The target was an alanine racemase C-terminal domain-containing protein from Microbacterium.

Target sequence: MTTDSSAAGIRLLHLSAAQNERLRRACAGDAEAAASFDTELVREPVRLLVEVISTKSVPAGSGVSYGHTYVTTTETVLARVAIGYGHGLPRKAGNRASVTWRATGQMPVRLPIVGRVAMDEFVVDVGSTPVAAGDRVVVFGDAANGEIPLEQWAASIGEPPVAVAACFDARTRRVISA

Starting minibinder sequence: MSIYEKKLEAMLEILEELAKEYEDDEELSGKLLHAISVAKSRLENIKSGVIDAEEFYKKFLKDFKRLMEEVKERQ

Predicted structure:
């Protein structure tokens, strides 16, 4: 049995009890529940929070991920984020989707996912944003918080929102609200 | 919308067209997709007021010019 490797809450999926039940039914083949999950996101958003493992300053022309697919065009800072396709994050997110970072009391900042999504992590080009190891990024979340809503995030990779939400395994802790 | 936002959006459209045109060139398309991803995210930050449009435009223009030279080399 795969245990939850997020002992410090590394990967957290926040959703209402109702959305969690819709997701369970959708995974069992209930198309009406899948449609309802998607339409209810406006009122009952789903948020994925993930910890930053480390950051690294890199010069222009640096490879970002396995196999070269992505090379930086300028000096920048790259952040490794502790979720990958092995946890259920869609591989299509690389070079297509973004995350949101926010310092306490400040405006949210969009940060692009760059390169290929790896098994246990993906990379974000944070530029000059002062992201640090141990910070959390919001992969998709609540538009009321200035985060990217799941419907927009899923659209960026050409997937239905329910399909994205259904992918995460037990190593992502579900935080269920009433 | 500032003139710099308009310029960045125009550059983004060009990059997206080029990424589609050169999709079979793995090295070039990777660079184009990186630039597209950065530009899209930074544009959102410009619109929300967290970064300066002119400052980012000046930095991104350098990257854009390098990419255009690499595209020209494929021709």
């Amino acid at each position: 049995m795969t245990t939850d490797s997020s002992a410090a809450g590394i990967r957290l999926l926040h959703l209402s009890a109702a959305q969690n039940e819709r997701l369970r039914r959708a995974c069992a083949g209930d198309a009406e529940a899948a449609a309802s999950f998607d339409t209810e996101l406006v009122r009952e958003p789903v948020r994925l929070l993930v910890e930053v493992i480390s950051t690294k300053s890199v010069p222009a022309g640096s490879g970002v991920s396995y196999g070269h697919t992505y090379v930086t065009t300028t000096e920048t800072v790259l952040a490794r984020v502790a979720i990958g396709y092995g946890h259920g994050l869609p591989r299509k997110a690389g070079n297509r989707a973004s995350v949101t970072w926010r310092a306490t009391g400040q405006m949210p900042v969009r940060l692009p996912i760059v390169g290929r999504v790896a098994m246990d992590e993906f990379v974000v080009d944070v530029g000059s944003t002062p992201v640090a190891a141990g910070d959390r990024v919001v992969v998709f979340g609540d538009a009321a918080n200035g985060e990217i809503p799941l419907e927009q995030w899923a659209a960026s990779i050409g997937e239905p929102p329910v399909a994205v939400a259904a992918c995460f395994d037990a190593r992502t802790r579900r935080v269920i609200s009433a | 919308m500032s003139i710099y936002e308009k310029k960045l959006e125009a550059m983004l459209e060009i990059l997206e067209e080029l990424a589609k045109e050169y999709e079979d060139d793995e090295e070039l398309s990777g660079k184009l997709l990186h630039a597209i991803s950065v530009a899209k995210s930074r544009l959102e930050n410009i619109k929300s007021g967290v970064i300066d449009a002119e400052e980012f435009y000046k930095k991104f223009l350098k990257d854009f010019k390098r990419l255009m030279e690499e595209v020209k080399e494929r021709q």

Every structure and effect on binding described here was computed rather than measured in an experiment.

## S41A

The first replacement was S41A in the binder's second helix, where serine rested against the target's R110 and P112. The mutant was a better predicted binder than the starting design and became the parent sequence. Alanine kept those contacts, while binder V38 gained one with target P112 and binder H34 lost one with target T72. A methyl group probably suited the nonpolar proline ring better than a hydroxyl with no hydrogen-bond partner on the target.

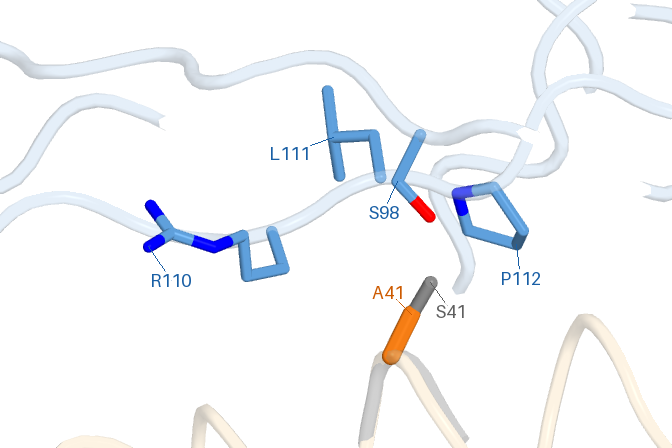
S41A beside target R110, L111 and P112, with the old side chain in gray, the new one in orange and target residues in blue. Here and below, any dashes link polar atoms that lie close in one sampled model; the discussion ignores those that don't recur across predictions.

## V50N

In a binder loop, V50 lay against target M107. Replacing it with asparagine was predicted to impair binding severely, so valine stayed. N50 touched target V109 instead, and its short, polar side chain may have been a poor match for this greasy patch.

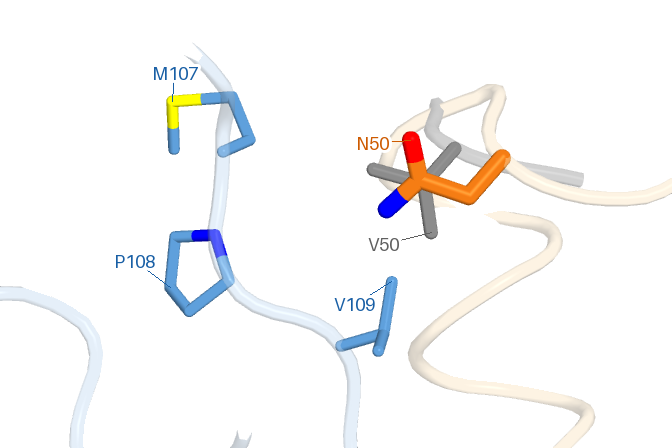
V50N near target M107, P108 and V109.

## V38E

Back on helix 2, V38E introduced a negative charge where valine had contacted target P112. This made a poorer predicted binder than the parent sequence and was dropped. The glutamate ended up close to target D125, suggesting repulsion between the acidic side chains.

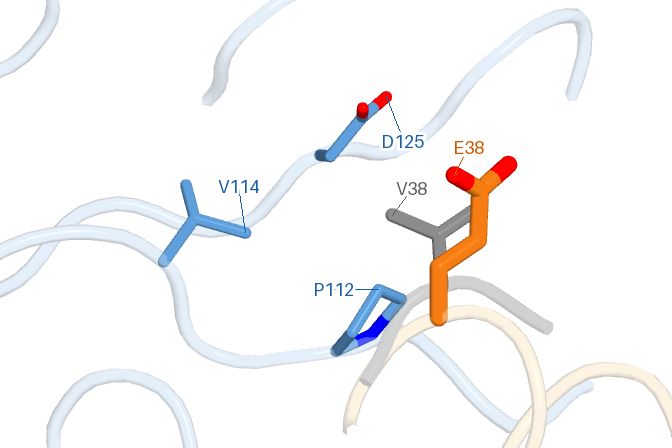
V38E with the target's P112, V114 and D125.

## N45Q

Further along helix 2, N45 nestled against target V109 and R110 and hydrogen-bonded to the R110 backbone. N45Q kept the amide but lengthened the side chain by one carbon. The mutant was a far poorer predicted binder and was discarded. It could not be placed on the target reliably, so its contacts offered no explanation, though the backbone bond may have depended on asparagine's shorter reach.

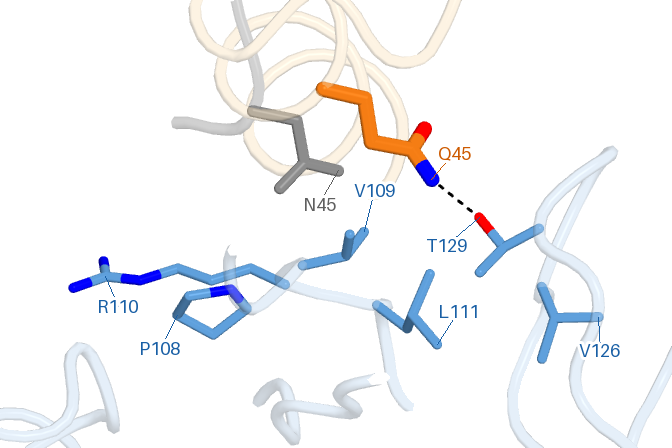
N45Q among target residues including V109, R110 and L111.

## H34Y

H34Y put a larger aromatic ring on helix 2, where histidine touched target Y70 and V114. The replacement was predicted to improve binding greatly, and it joined S41A in the parent sequence.

Tyrosine fitted against target V64, V71, T72, V114 and D125, and hydrogen-bonded to D125. Its neighbors adjusted too: binder K31 met target V71, binder L33 met target Y70, and binder V38 traded target P112 for D125. The likely advantage was that tyrosine could cover a valine-rich surface with its ring while offering a hydroxyl to the nearby aspartate.

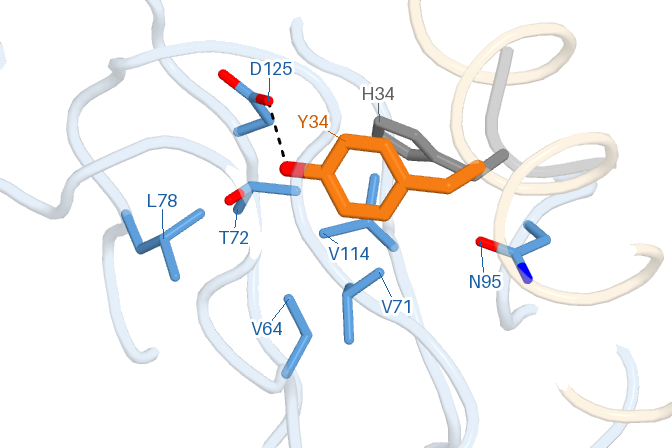
H34Y surrounded by target V64, V71, T72, V114 and D125.

## V50D

V50D placed an acid in the binder loop, at the valine that leaned on target M107. The result was a much poorer predicted binder, and the parent sequence was retained. Like asparagine, aspartate contacted target V109 instead. Drawing a charged group partly out of water is costly, and this nonpolar surface probably offered little in return.

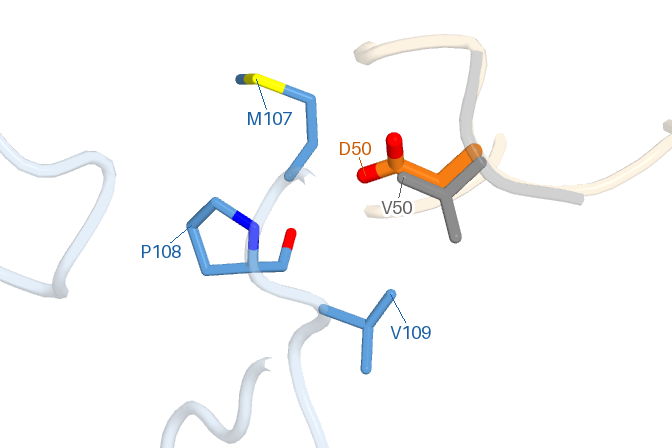
V50D alongside target M107, P108 and V109.

## S37Q

S37, on helix 2, touched target N95 and hydrogen-bonded to the backbone of target I113. With S37Q, the design became a better predicted binder, and the replacement was carried forward with S41A and H34Y.

Glutamine preserved serine's interactions, reached target R96 and P112, and added a hydrogen bond to the backbone of target A97. Binder L33 also gained a backbone hydrogen bond with target N95, while binder A41 lost contact with target R110. The longer amide seemed to help by bridging separate stretches of target backbone.

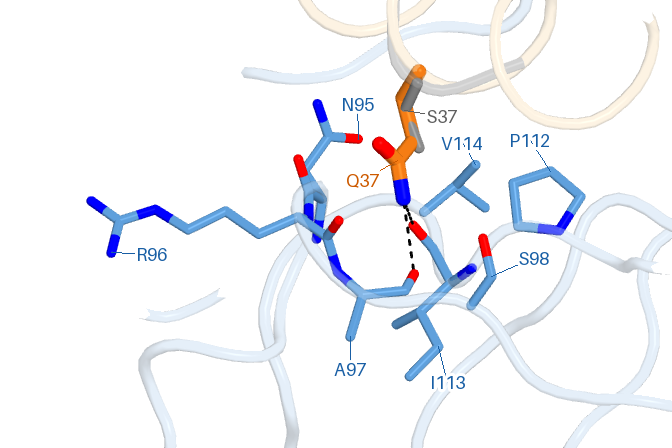
S37Q with target N95, R96, A97, P112 and I113.

## V50Y

The next mutant, V50Y, swapped the loop valine touching target M107 for an aromatic residue. Predicted binding was about the same, and the parent sequence kept valine. Tyrosine contacted both M107 and V109 on the target, so the patch apparently had room for a large ring without rewarding the extra bulk.

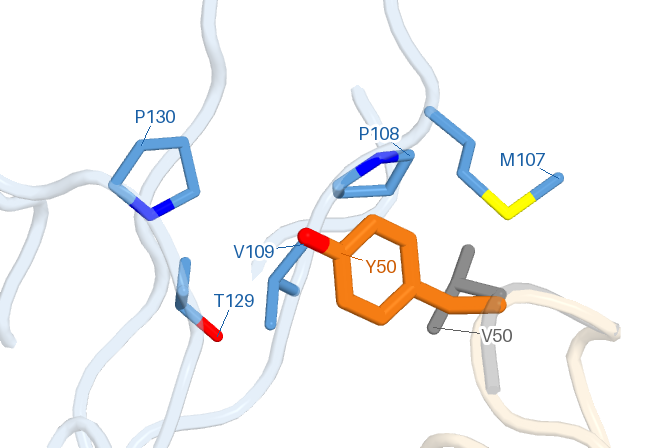
V50Y near target M107, P108, V109, T129 and P130.

## V38M

On helix 2, V38 now sat against target D125. V38M, which offered a longer and more flexible nonpolar side chain, was predicted to impair binding and was not kept. Methionine only grazed target T73, P112 and D125. Its reach probably could not make up for the close fit of compact valine.

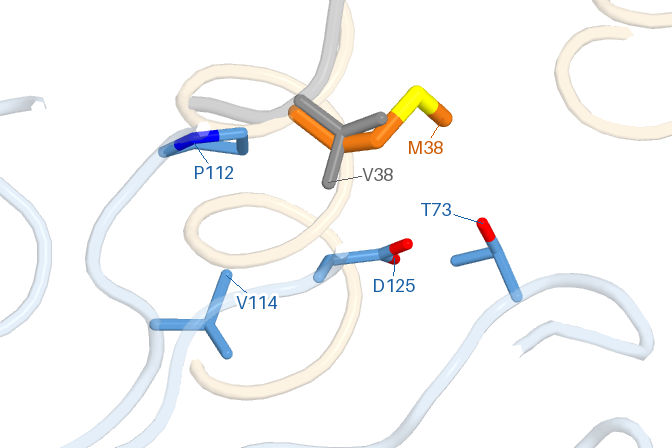
V38M beside target T73, P112, V114 and D125.

## N45D

N45D turned an amide into an acid of similar shape, at the helix 2 position that contacted target V109 and R110 and bonded to the R110 backbone. It was predicted to impair binding sharply, so asparagine remained.

Aspartate retained those interactions and even formed a salt bridge with target R110, although binder V50 lost its contact with target M107. These changes did not readily explain so large a setback. Perhaps partly burying the charge cost more than the salt bridge repaid.

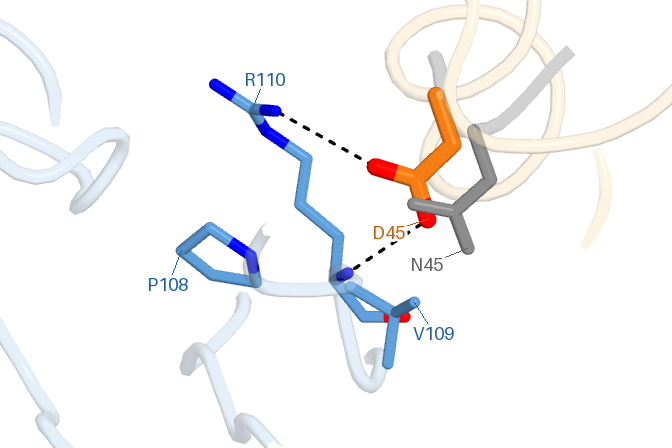
N45D next to target P108, V109 and R110.

## V38G

V38G removed the helix 2 side chain that rested on target D125. This mutant was a far poorer predicted binder than the parent sequence and was set aside. Glycine made only glancing contact with target P112, which binder R42 now leaned against. The replacement probably left a gap, and glycine's flexibility may also have weakened the helix.

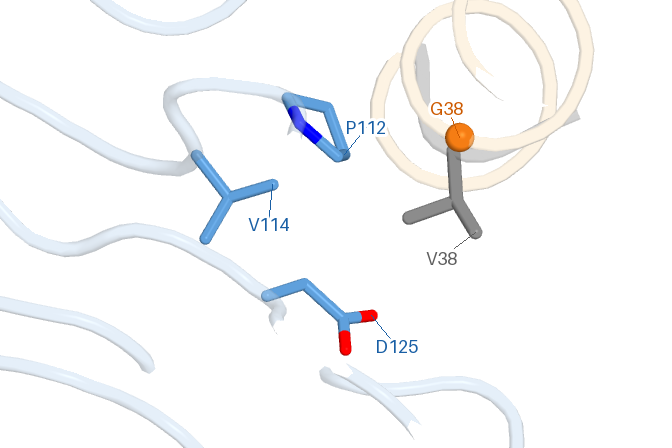
V38G with target P112, V114 and D125.

## V38L

At the same position, V38L exchanged the valine beside target D125 for a larger branched residue. Leucine made a poorer predicted binder, leaving valine in place. It still touched D125, and new contacts appeared: binder E26 formed a salt bridge with target R116, while binder Y34 touched target T73 and binder D63 hydrogen-bonded to it. However, binder L33 lost its backbone bond with target N95. The contacts gave no clear explanation, but the extra bulk may have nudged the helix out of position.

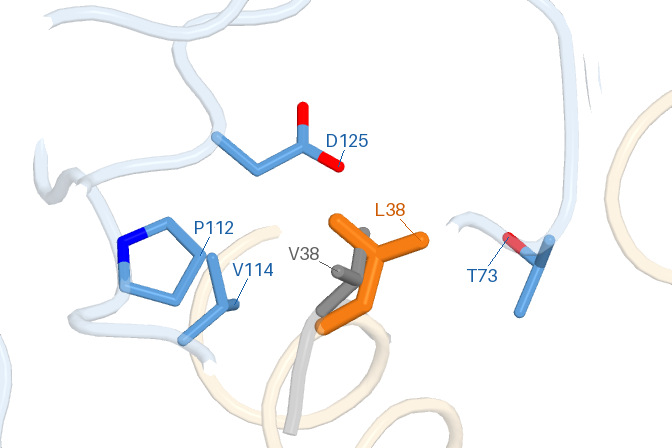
V38L near target T73, P112, V114 and D125.

## V50A

V50A trimmed the loop side chain that lay on target M107. It was predicted to leave binding essentially unchanged and was not adopted. Alanine merely brushed target M107, P108 and V109, while D63 on the binder's third helix gained contact with target T74. Close contact with M107 thus seemed dispensable, suggesting that asparagine and aspartate had suffered from their polarity or their effect on the loop's shape.

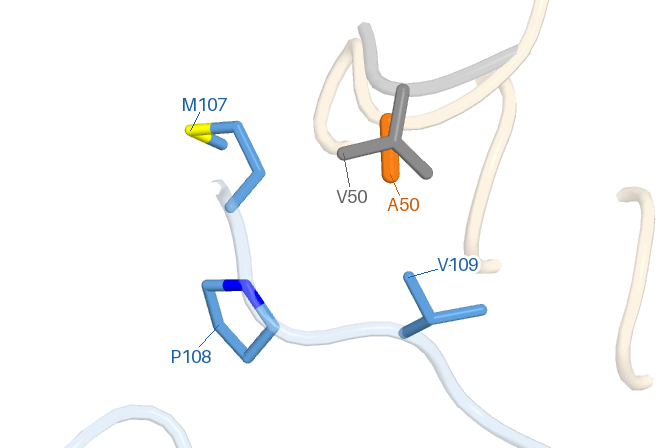
V50A beside target M107, P108 and V109.

## L33K

L33, on helix 2, lay against target Y70 and shared a backbone hydrogen bond with target N95. The positively charged L33K mutant was about as good a predicted binder as the parent sequence, which kept leucine. Both interactions survived, probably because lysine's hydrocarbon stem could stand in for leucine against the ring.

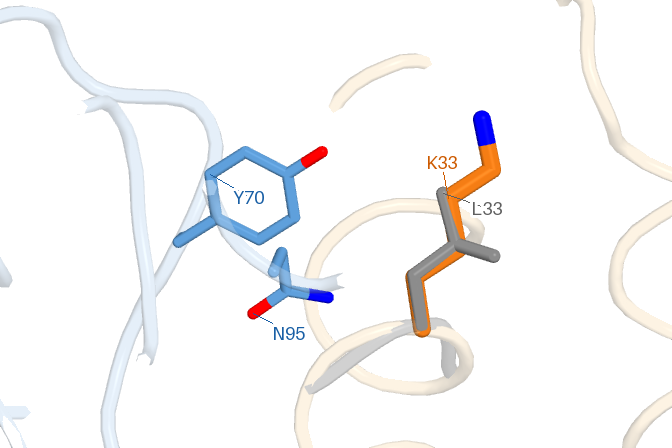
L33K with target Y70 and N95.

## E26H

Near the start of helix 2, E26H replaced a glutamate that hydrogen-bonded to target T69. Predicted binding hardly moved, and glutamate stayed. Histidine lost the bond and scarcely reached T69, which suggested that this interaction at the edge of the interface contributed little.

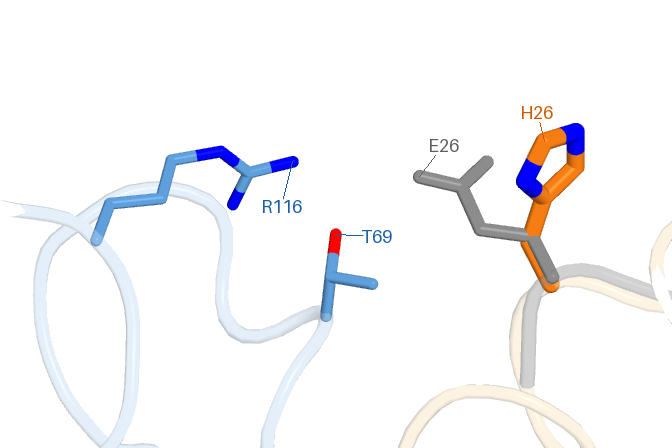
E26H near target T69 and R116.

## L33W

L33W brought a bulky ring to helix 2, where leucine touched target Y70 and made a backbone bond with target N95. The replacement was predicted neither to improve nor to impair binding appreciably, and it was not carried forward. Tryptophan kept the backbone bond but lost the Y70 contact, implying that the side chain here mattered little.

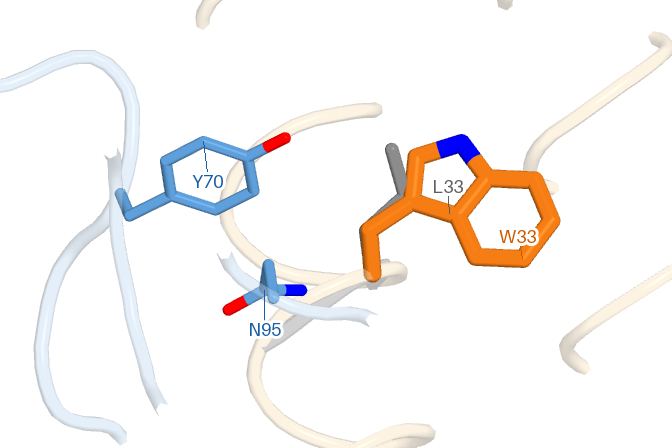
L33W alongside target Y70 and N95.

## What the predictions favored

The best design overall was H34Y/S37Q/S41A, a far better predicted binder than the starting design, with a confidently modelled interface.

Final sequence: MSIYEKKLEAMLEILEELAKEYEDDEELSGKLLYAIQVAKARLENIKSGVIDAEEFYKKFLKDFKRLMEEVKERQ

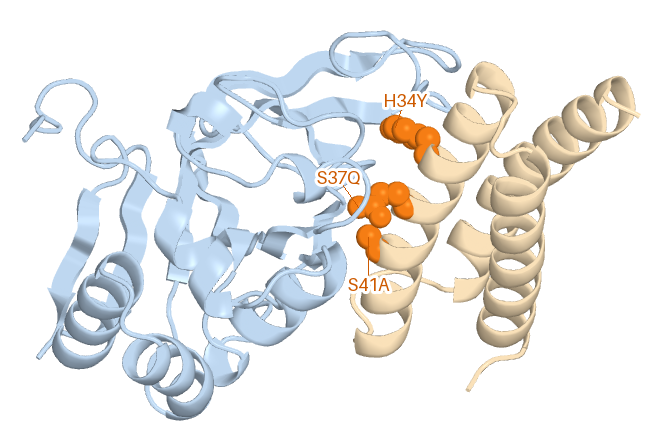
The final complex, with the target in pale blue, the binder in pale orange and the H34Y/S37Q/S41A side chains as orange spheres.

The binder's second helix carried most of the interface, with D63 and R66 on helix 3 adding contacts to target T73. The predictions favored tyrosine at binder position 34, the largest gain, covering the target's valines and hydrogen-bonding to its D125. They also favored glutamine at 37, reaching the backbone of target A97 and I113, and a small nonpolar alanine at 41 against target P112.

Among the original binder residues, V38 and N45 outperformed every replacement tried. Position 38 appeared to need a compact nonpolar side chain, and position 45 a short, neutral amide for the backbone of target R110. Binder R42 formed a salt bridge with target D125, but was never varied. Binder positions 26 and 33 tolerated the replacements tried, and position 50 accepted valine, alanine or tyrosine.

The predictions argued against glycine, glutamate or longer nonpolar side chains at binder position 38, against extra length or negative charge at 45, and against asparagine or aspartate at 50, beside the target's nonpolar M107 and V109.